# A nanobody against the strand and helix face of an N-acetyltransferase

The nanobody covers a surface of a Chryseobacterium group N-acetyltransferase where a β-strand near the N-terminus runs beside an α-helix. All structures and outcomes here come from computed predictions of the interface, and none is measured.

Target sequence: MNGRWTISEEGKNLGKMQYRWLNKSKFDIFSTEVEKEYEGKGYAKNLLNAAVKYARDNRKKISATCSFAKEVFENSAEYNDVYEKN

Starting nanobody: QVQLVESGGGLVQAGGSLTLSCVASGRTFIIFGMGWFRQAPGKEREFVAAIDLPDDRTNYADSVKGRFTISRDDAKNTVYLQMNSLKPEETAVYYCAASLNVGRLSRAETYDYWGQGTQVTVSS

Here is the predicted structure of the unmutated complex.
């Protein structure tokens, strides 16, 4: 089903990244949200890195319909071990 | 860097209920899992319940299944342990723990941060 990571600072929830399973081996990141006043501070990237760590540690693949995640994945070879376009 | 503060402990009669809370705070963090452990005097710390924060999957020690429920509130960075039908042998200090990494949440070694604990006393 769906899941999410949330990022927090000083007890405040600043944003989240949501995903859904496409099959037992692959999930799609479909939403990245960061509170407007906290945009541009790297929090969305931190959420993506959490998703990537999760995939690497569990031997899963990631696709991205979310524009932020898609742009990061497509502009860096660093994620080629987990990123799998549809 | 992450601080965990438990609350909600206290004295309760056997058969009663109690809700524990654990609030996470500190520098910027993403938590992968949170768990509750307990330690009675003279005994080793034992696993009680855990939740995978990405997908809300829960795991419980056999001794508490059906009576305890772990849940979370994203907005408050808080995890709860609802304890129903409490037994005197569940008297212990209850600790909240958080993992910043993927791992087996039933194992204490998985957790990077621990709270100071809250006392739960169940009178017979």
């Amino acid at each position: 089903m769906n899941g999410r990571w949330t990022i927090s600072e000083e007890g405040k929830n600043l944003g989240k990244m949501q995903y859904r399973w496409l099959n037992k081996s692959k999930f799609d990141i479909f939403s990245t949200e960061v509170e407007k006043e906290y945009e541009g501070k790297g929090y969305a990237k931190n959420l993506l890195n959490a998703a990537v760590k999760y995939a690497r540690d569990n031997r899963k693949k990631i696709s991205a319909t979310c524009s932020f995640a898609k742009e990061v994945f497509e502009n860096s070879a660093e994620y080629n071990d987990v990123y799998e376009k549809n | 860097q992450v601080q965990l503060v438990e609350s909600g402990g206290g004295l309760v009669q056997a058969g009663g209920s109690l809700t524990l809370s654990c609030v996470a705070s500190g520098r910027t963090f993403i938590i992968f899992g949170m768990g509750w452990f307990r330690q009675a005097p003279g005994k080793e710390r034992e696993f009680v319940a855990a939740i995978d924060l990405p997908d809300d999957r829960t795991n419980y020690a056999d001794s508490v299944k059906g009576r305890f429920t772990i849940s979370r509130d994203d907005a408050k960075n808080t995890v709860y342990l609802q304890m129903n039908s409490l037994k005197p042998e569940e008297t212990a200090v209850y600790y909240c723990a958080a993992s910043l990494n993927v791992g087996r949440l039933s194992r204490a070694e998985t957790y990077d941060y621990w709270g100071q604990g809250t006392q739960v006393t169940v009178s017979s």

Residues are numbered sequentially along each chain, not by an antibody scheme. At the start, the binder's CDR1 loop spans the target's strand and helix, CDR2 lies by target R4 and W5, and CDR3 reaches target K53 and Y54. Each round makes replacements in the binder and is compared with the current lead, initially the starting nanobody.

## The CDR1 and CDR2 loops

Round 1 changes I to F at position 30 and is predicted to be very harmful. Binder I30 nestles between strand and helix, against target W5, I7, N46, L47 and A50, whereas the variant cannot be placed reliably. The aromatic ring is probably too large for this pocket.

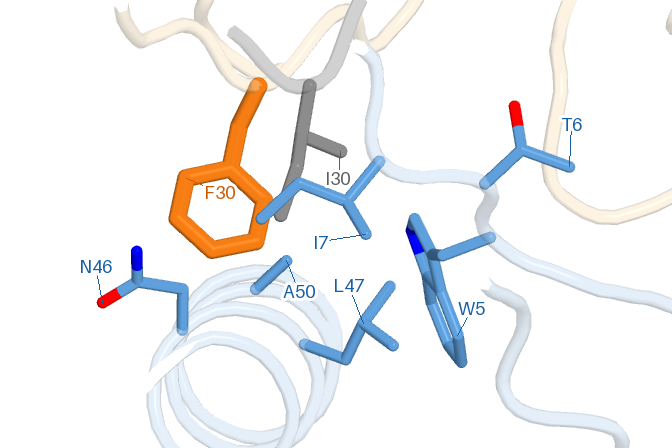
I to F at position 30, overlaid on the earlier pose, with the old side chain gray, the new one orange and target residues, including W5, I7 and L47, blue. Here and below, any dashes link polar atoms that lie close in one sampled model; the discussion ignores those that don't recur across predictions.

Round 2 pairs G to Y at position 26 with P to S at position 54, also predicted to be very harmful. The original residues form main-chain hydrogen bonds with target E10 and R4, respectively, and the proline rests against target W5. No dependable complex emerges, and either replacement could be responsible.

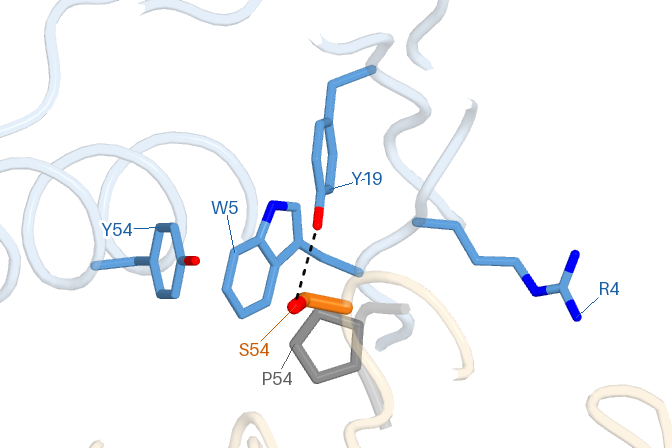
P to S at position 54, with target R4, W5, Y19 and Y54.

In round 3, F to I at position 32 and L to D at position 53 are together predicted to be severely harmful. Binder F32 lies against target A50 and Y54, while binder L53 only grazes target R4. The variant's placement is uncertain; lost hydrophobic contact and a disturbed CDR2 are both plausible causes.

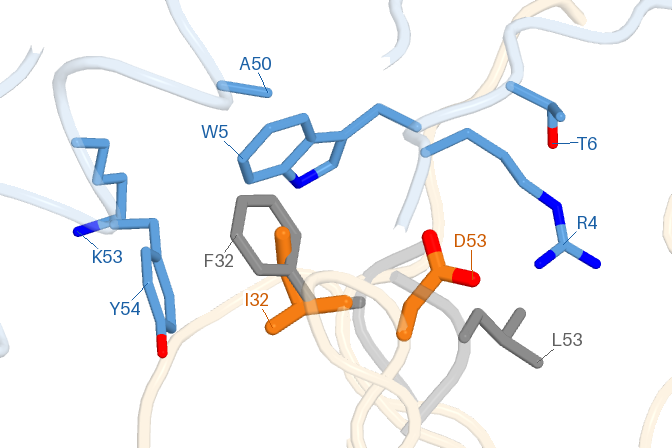
F to I at position 32 and L to D at position 53, with target R4, A50 and Y54.

## CDR2 beside target R4

Round 4, P to R at position 54, is predicted to be harmless, leaving the design about level. Arginine keeps the main-chain bond to target R4 and the contact with W5, and adds packing against R4. Elsewhere, binder N77 gains a contact with target G11, but binder F32 loses target A50 and binder D74 loses target T6 and N13. The starting nanobody remains the current lead.

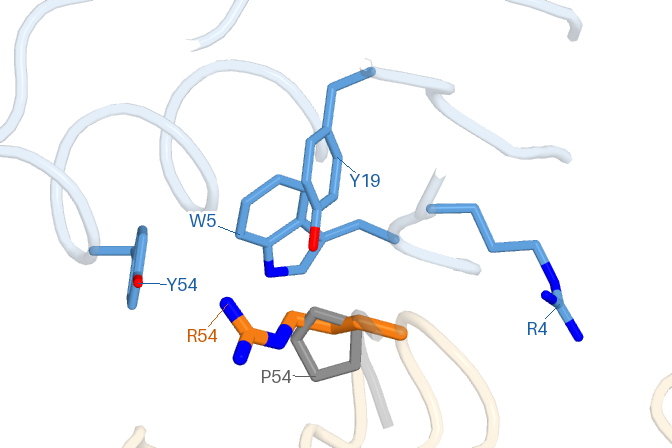
P to R at position 54, with target R4, W5, Y19 and Y54.

Round 5 combines L to E at position 53 with D to K at position 56 and is predicted to be very harmful. Binder D56 forms a salt bridge with target R4, which lysine would be expected to repel. The variant has no reliable model, however, and the glutamate may share the blame.

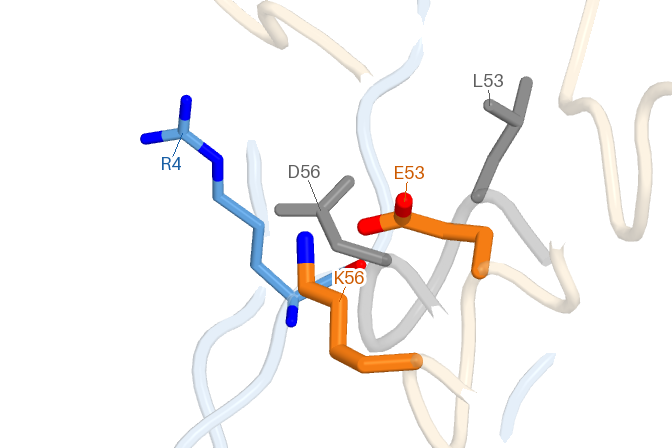
L to E at position 53 and D to K at position 56, beside target R4.

L to P at position 53, alone in round 6, is predicted to be strongly harmful. The leucine's marginal contact with target R4 does not explain why the complex becomes uncertain. Proline may distort CDR2 or remove support within the nanobody.

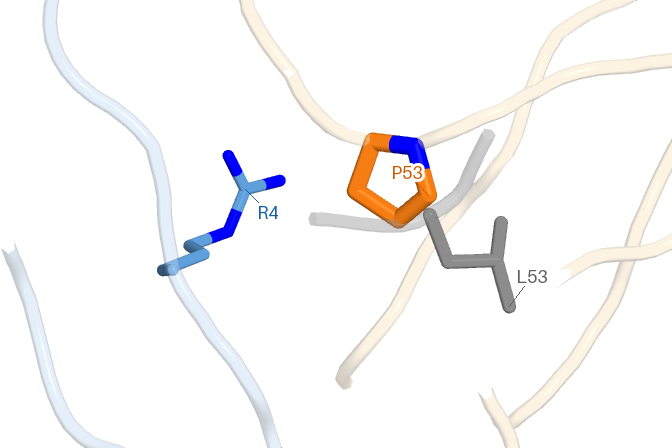
L to P at position 53, overlaid on the earlier pose beside target R4.

## CDR1 along the target strand

Round 7 changes F to V at position 29, which is predicted to be harmful. Binder F29 shares a main-chain hydrogen bond with target S8 and leans against it, while the valine variant finds no convincing position. A short, β-branched side chain may support this loop less well.

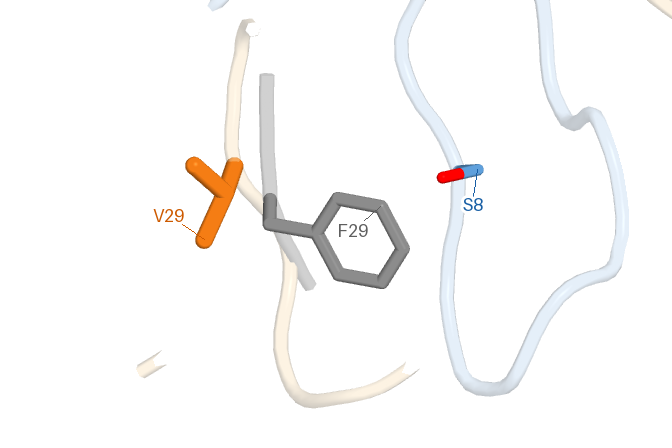
F to V at position 29, beside target S8.

In round 8, F to P at position 29 is predicted to be very harmful, again without a trustworthy complex. Proline lacks an amide hydrogen and restricts the backbone, either of which could upset pairing with target S8.

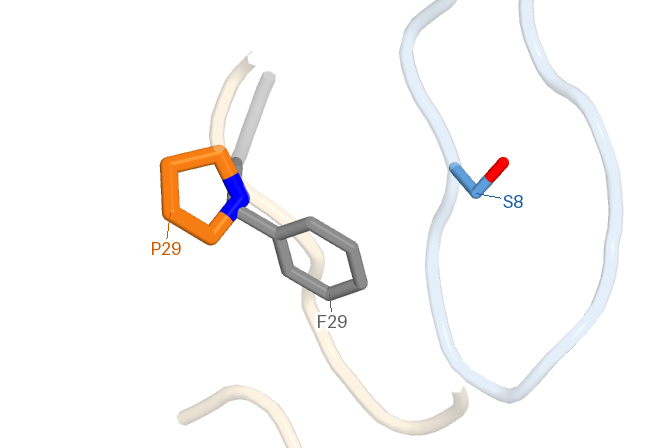
F to P at position 29, beside target S8.

Round 9 joins G to M at position 26 with F to L at position 29, and the pair is predicted to be severely harmful. Both sites bond to the target's main chain in the current lead, at E10 and S8. The variant has no clear placement, and this round cannot separate the two effects.

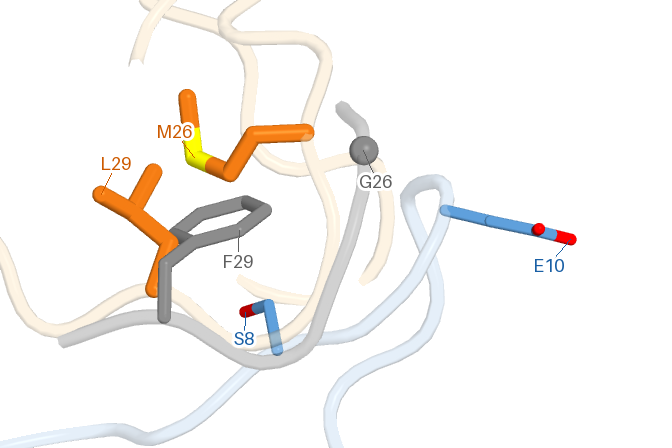
G to M at position 26 and F to L at position 29, with target S8 and E10.

G to D at position 26, in round 10, is predicted to be very harmful by itself. No reliable arrangement replaces the glycine's bond to target E10. Aspartate could repel target E9 and E10, but the variants carrying uncharged tyrosine or methionine also fare badly, so the loop may need glycine's small size or backbone freedom.

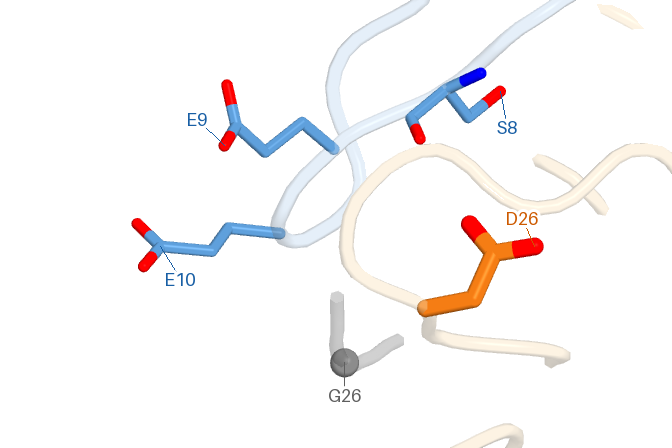
G to D at position 26, with target S8, E9 and E10.

## Both ends of the target strand

Round 11, D to F at position 55, is predicted to be strongly harmful. The aspartate only brushes target N2, G3, Y19 and Y54, and the variant's position is unresolved, so the contacts leave this result unexplained.

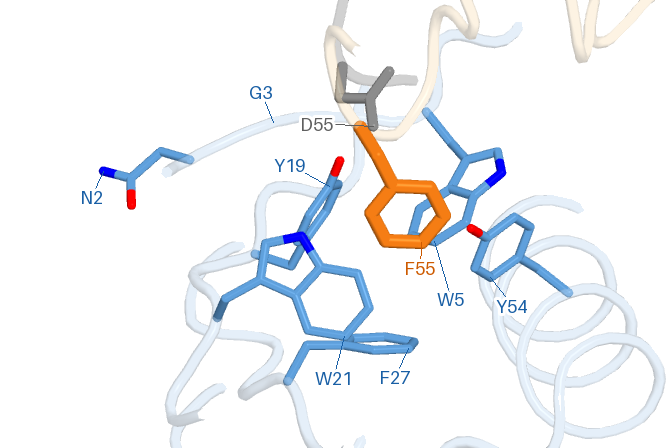
D to F at position 55, with target residues including N2, G3, Y19 and Y54.

Round 12 combines F to L at position 29 with P to R at position 54 and is predicted to be very helpful. Both sites keep their main-chain bonds and add hydrogen bonding, binder L29 to target S8 and binder R54 to target R4. Binder T28 gains backbone bonds with target S8 and E9 and trades contact with I7 for N46, while binder F32 and D74 lose some packing.

Closer pairing along the strand probably explains the gain. Since arginine alone makes little difference, leucine appears important, though it may need the arginine alongside it. Both replacements are carried forward in the current lead.

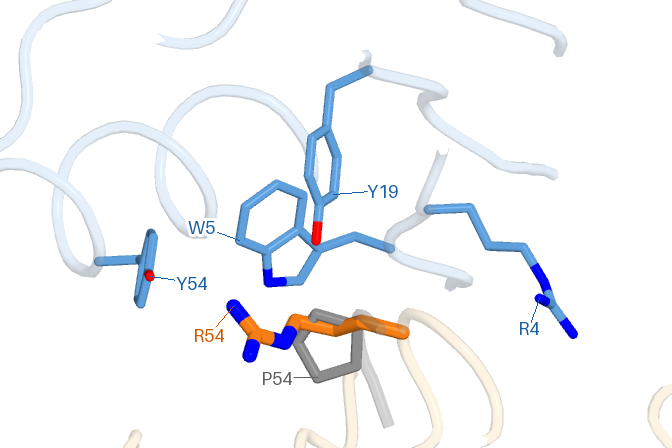
P to R at position 54, with target R4, W5, Y19 and Y54.

In round 13, T to I at position 28 is predicted to be harmful. Isoleucine touches target I7 and Y43 but gives up threonine's hydrogen bonds to target S8 and E9, and binder R27 loses a salt bridge to E9. Hydrophobic contact seems a poor exchange for this polar network.

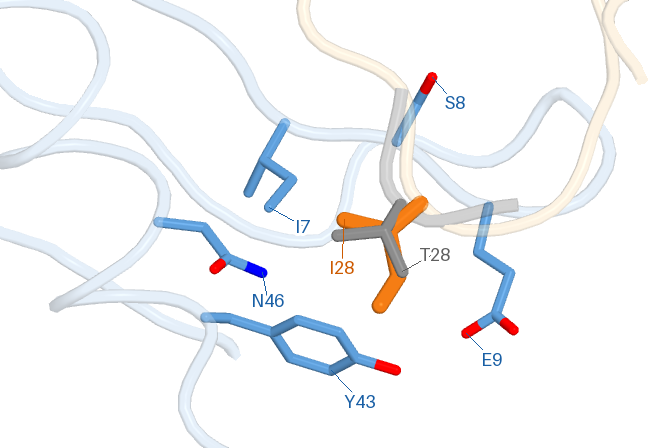
T to I at position 28, with target I7, S8, E9 and Y43.

Round 14 makes two replacements, I to P at position 30 and R to K at position 54, predicted to be very harmful together. No credible complex results. Proline would probably underfill the pocket by target W5 and L47 and bend CDR1, although lysine's part is not isolated.

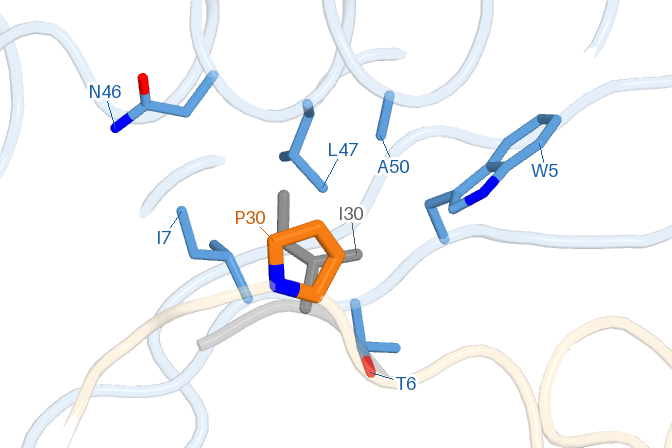
I to P at position 30, overlaid on the earlier pose among target W5, I7, L47 and A50.

D to F at position 56, in round 15, is predicted to be severely harmful. It removes the charge that pairs with target R4, and the variant cannot be positioned with confidence. Together with round 5, this suggests that the salt bridge matters.

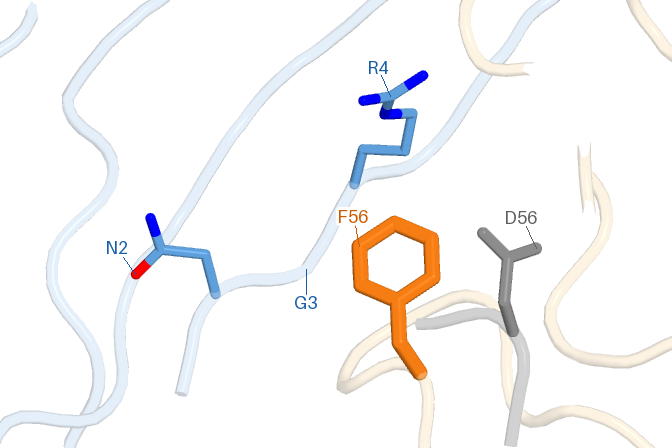
D to F at position 56, with target N2, G3 and R4.

## The rim of the interface

Round 16 pairs D to E at position 55 with N to I at position 101 and is predicted to be very harmful. The longer glutamate makes new hydrogen bonds to target Y19 and W21, while position 101 loses its faint contact with target K53. Binder T28 also loses its backbone bonds with target S8 and E9. Weaker strand pairing may outweigh the new contacts, but neither replacement can be singled out.

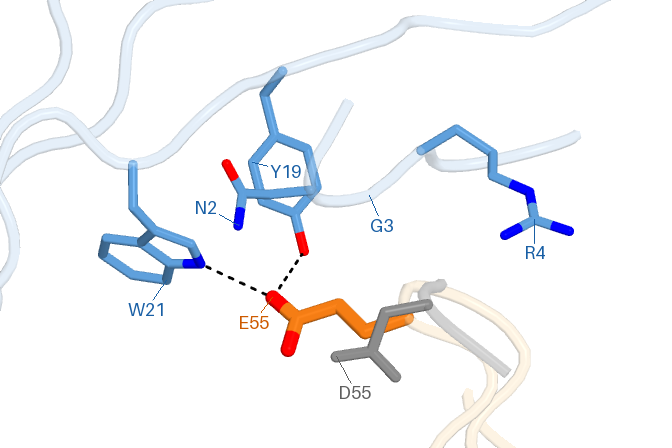
D to E at position 55, with target R4, Y19 and W21.

Round 17 changes F to L at position 32 and is predicted to be helpful. By now binder F32 has no consistent target contact, and leucine only skims target W5. Binder R54 and R72 gain hydrogen bonds to target Y19 and T6, respectively, although some contacts go, including the salt bridge from binder R27 to target E9. The smaller side chain may help indirectly by letting its neighbours settle, and it is kept.

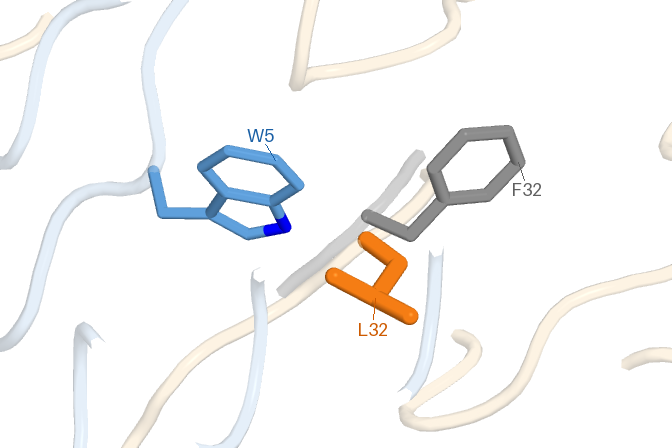
F to L at position 32, beside target W5.

## The whole interface

The best design carries F to L at position 29, F to L at position 32 and P to R at position 54. It is predicted to bind far better than the starting nanobody, through a confidently modelled interface.

Final nanobody: QVQLVESGGGLVQAGGSLTLSCVASGRTLIILGMGWFRQAPGKEREFVAAIDLRDDRTNYADSVKGRFTISRDDAKNTVYLQMNSLKPEETAVYYCAASLNVGRLSRAETYDYWGQGTQVTVSS

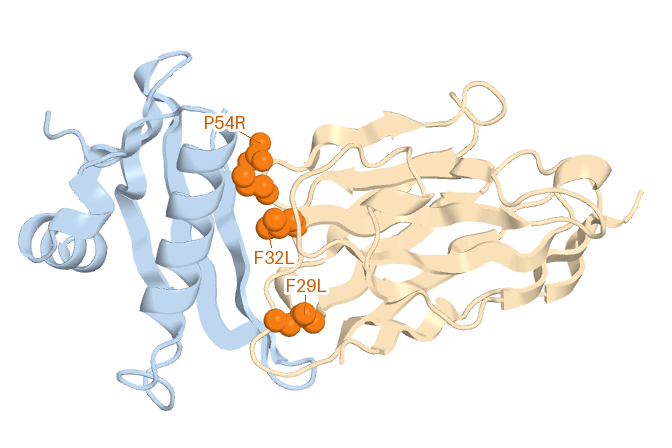
The final complex, with the target pale blue, the binder pale orange and the side chains that differ from the start as orange spheres.

The predictions favor a binder that pairs with the target strand's main chain, using binder G26 at target E10, binder T28 and L29 at target S8, and binder R54 at target R4. They favor glycine at position 26, a small hydroxyl-bearing side chain at 28, and leucine at 29 together with arginine at 54. Isoleucine at 30 fills the hydrophobic pocket between strand and helix, leucine is preferred to phenylalanine at 32, and the binder's acidic D56 and D74 complement target R4.

The predictions disfavor proline at binder positions 29 and 53, and probably 30, as well as phenylalanine at 30, 55 or 56. They favor retaining binder L53 and D55 despite their sparse contacts, and avoiding new side-chain contacts that come at the cost of hydrogen bonds along the strand.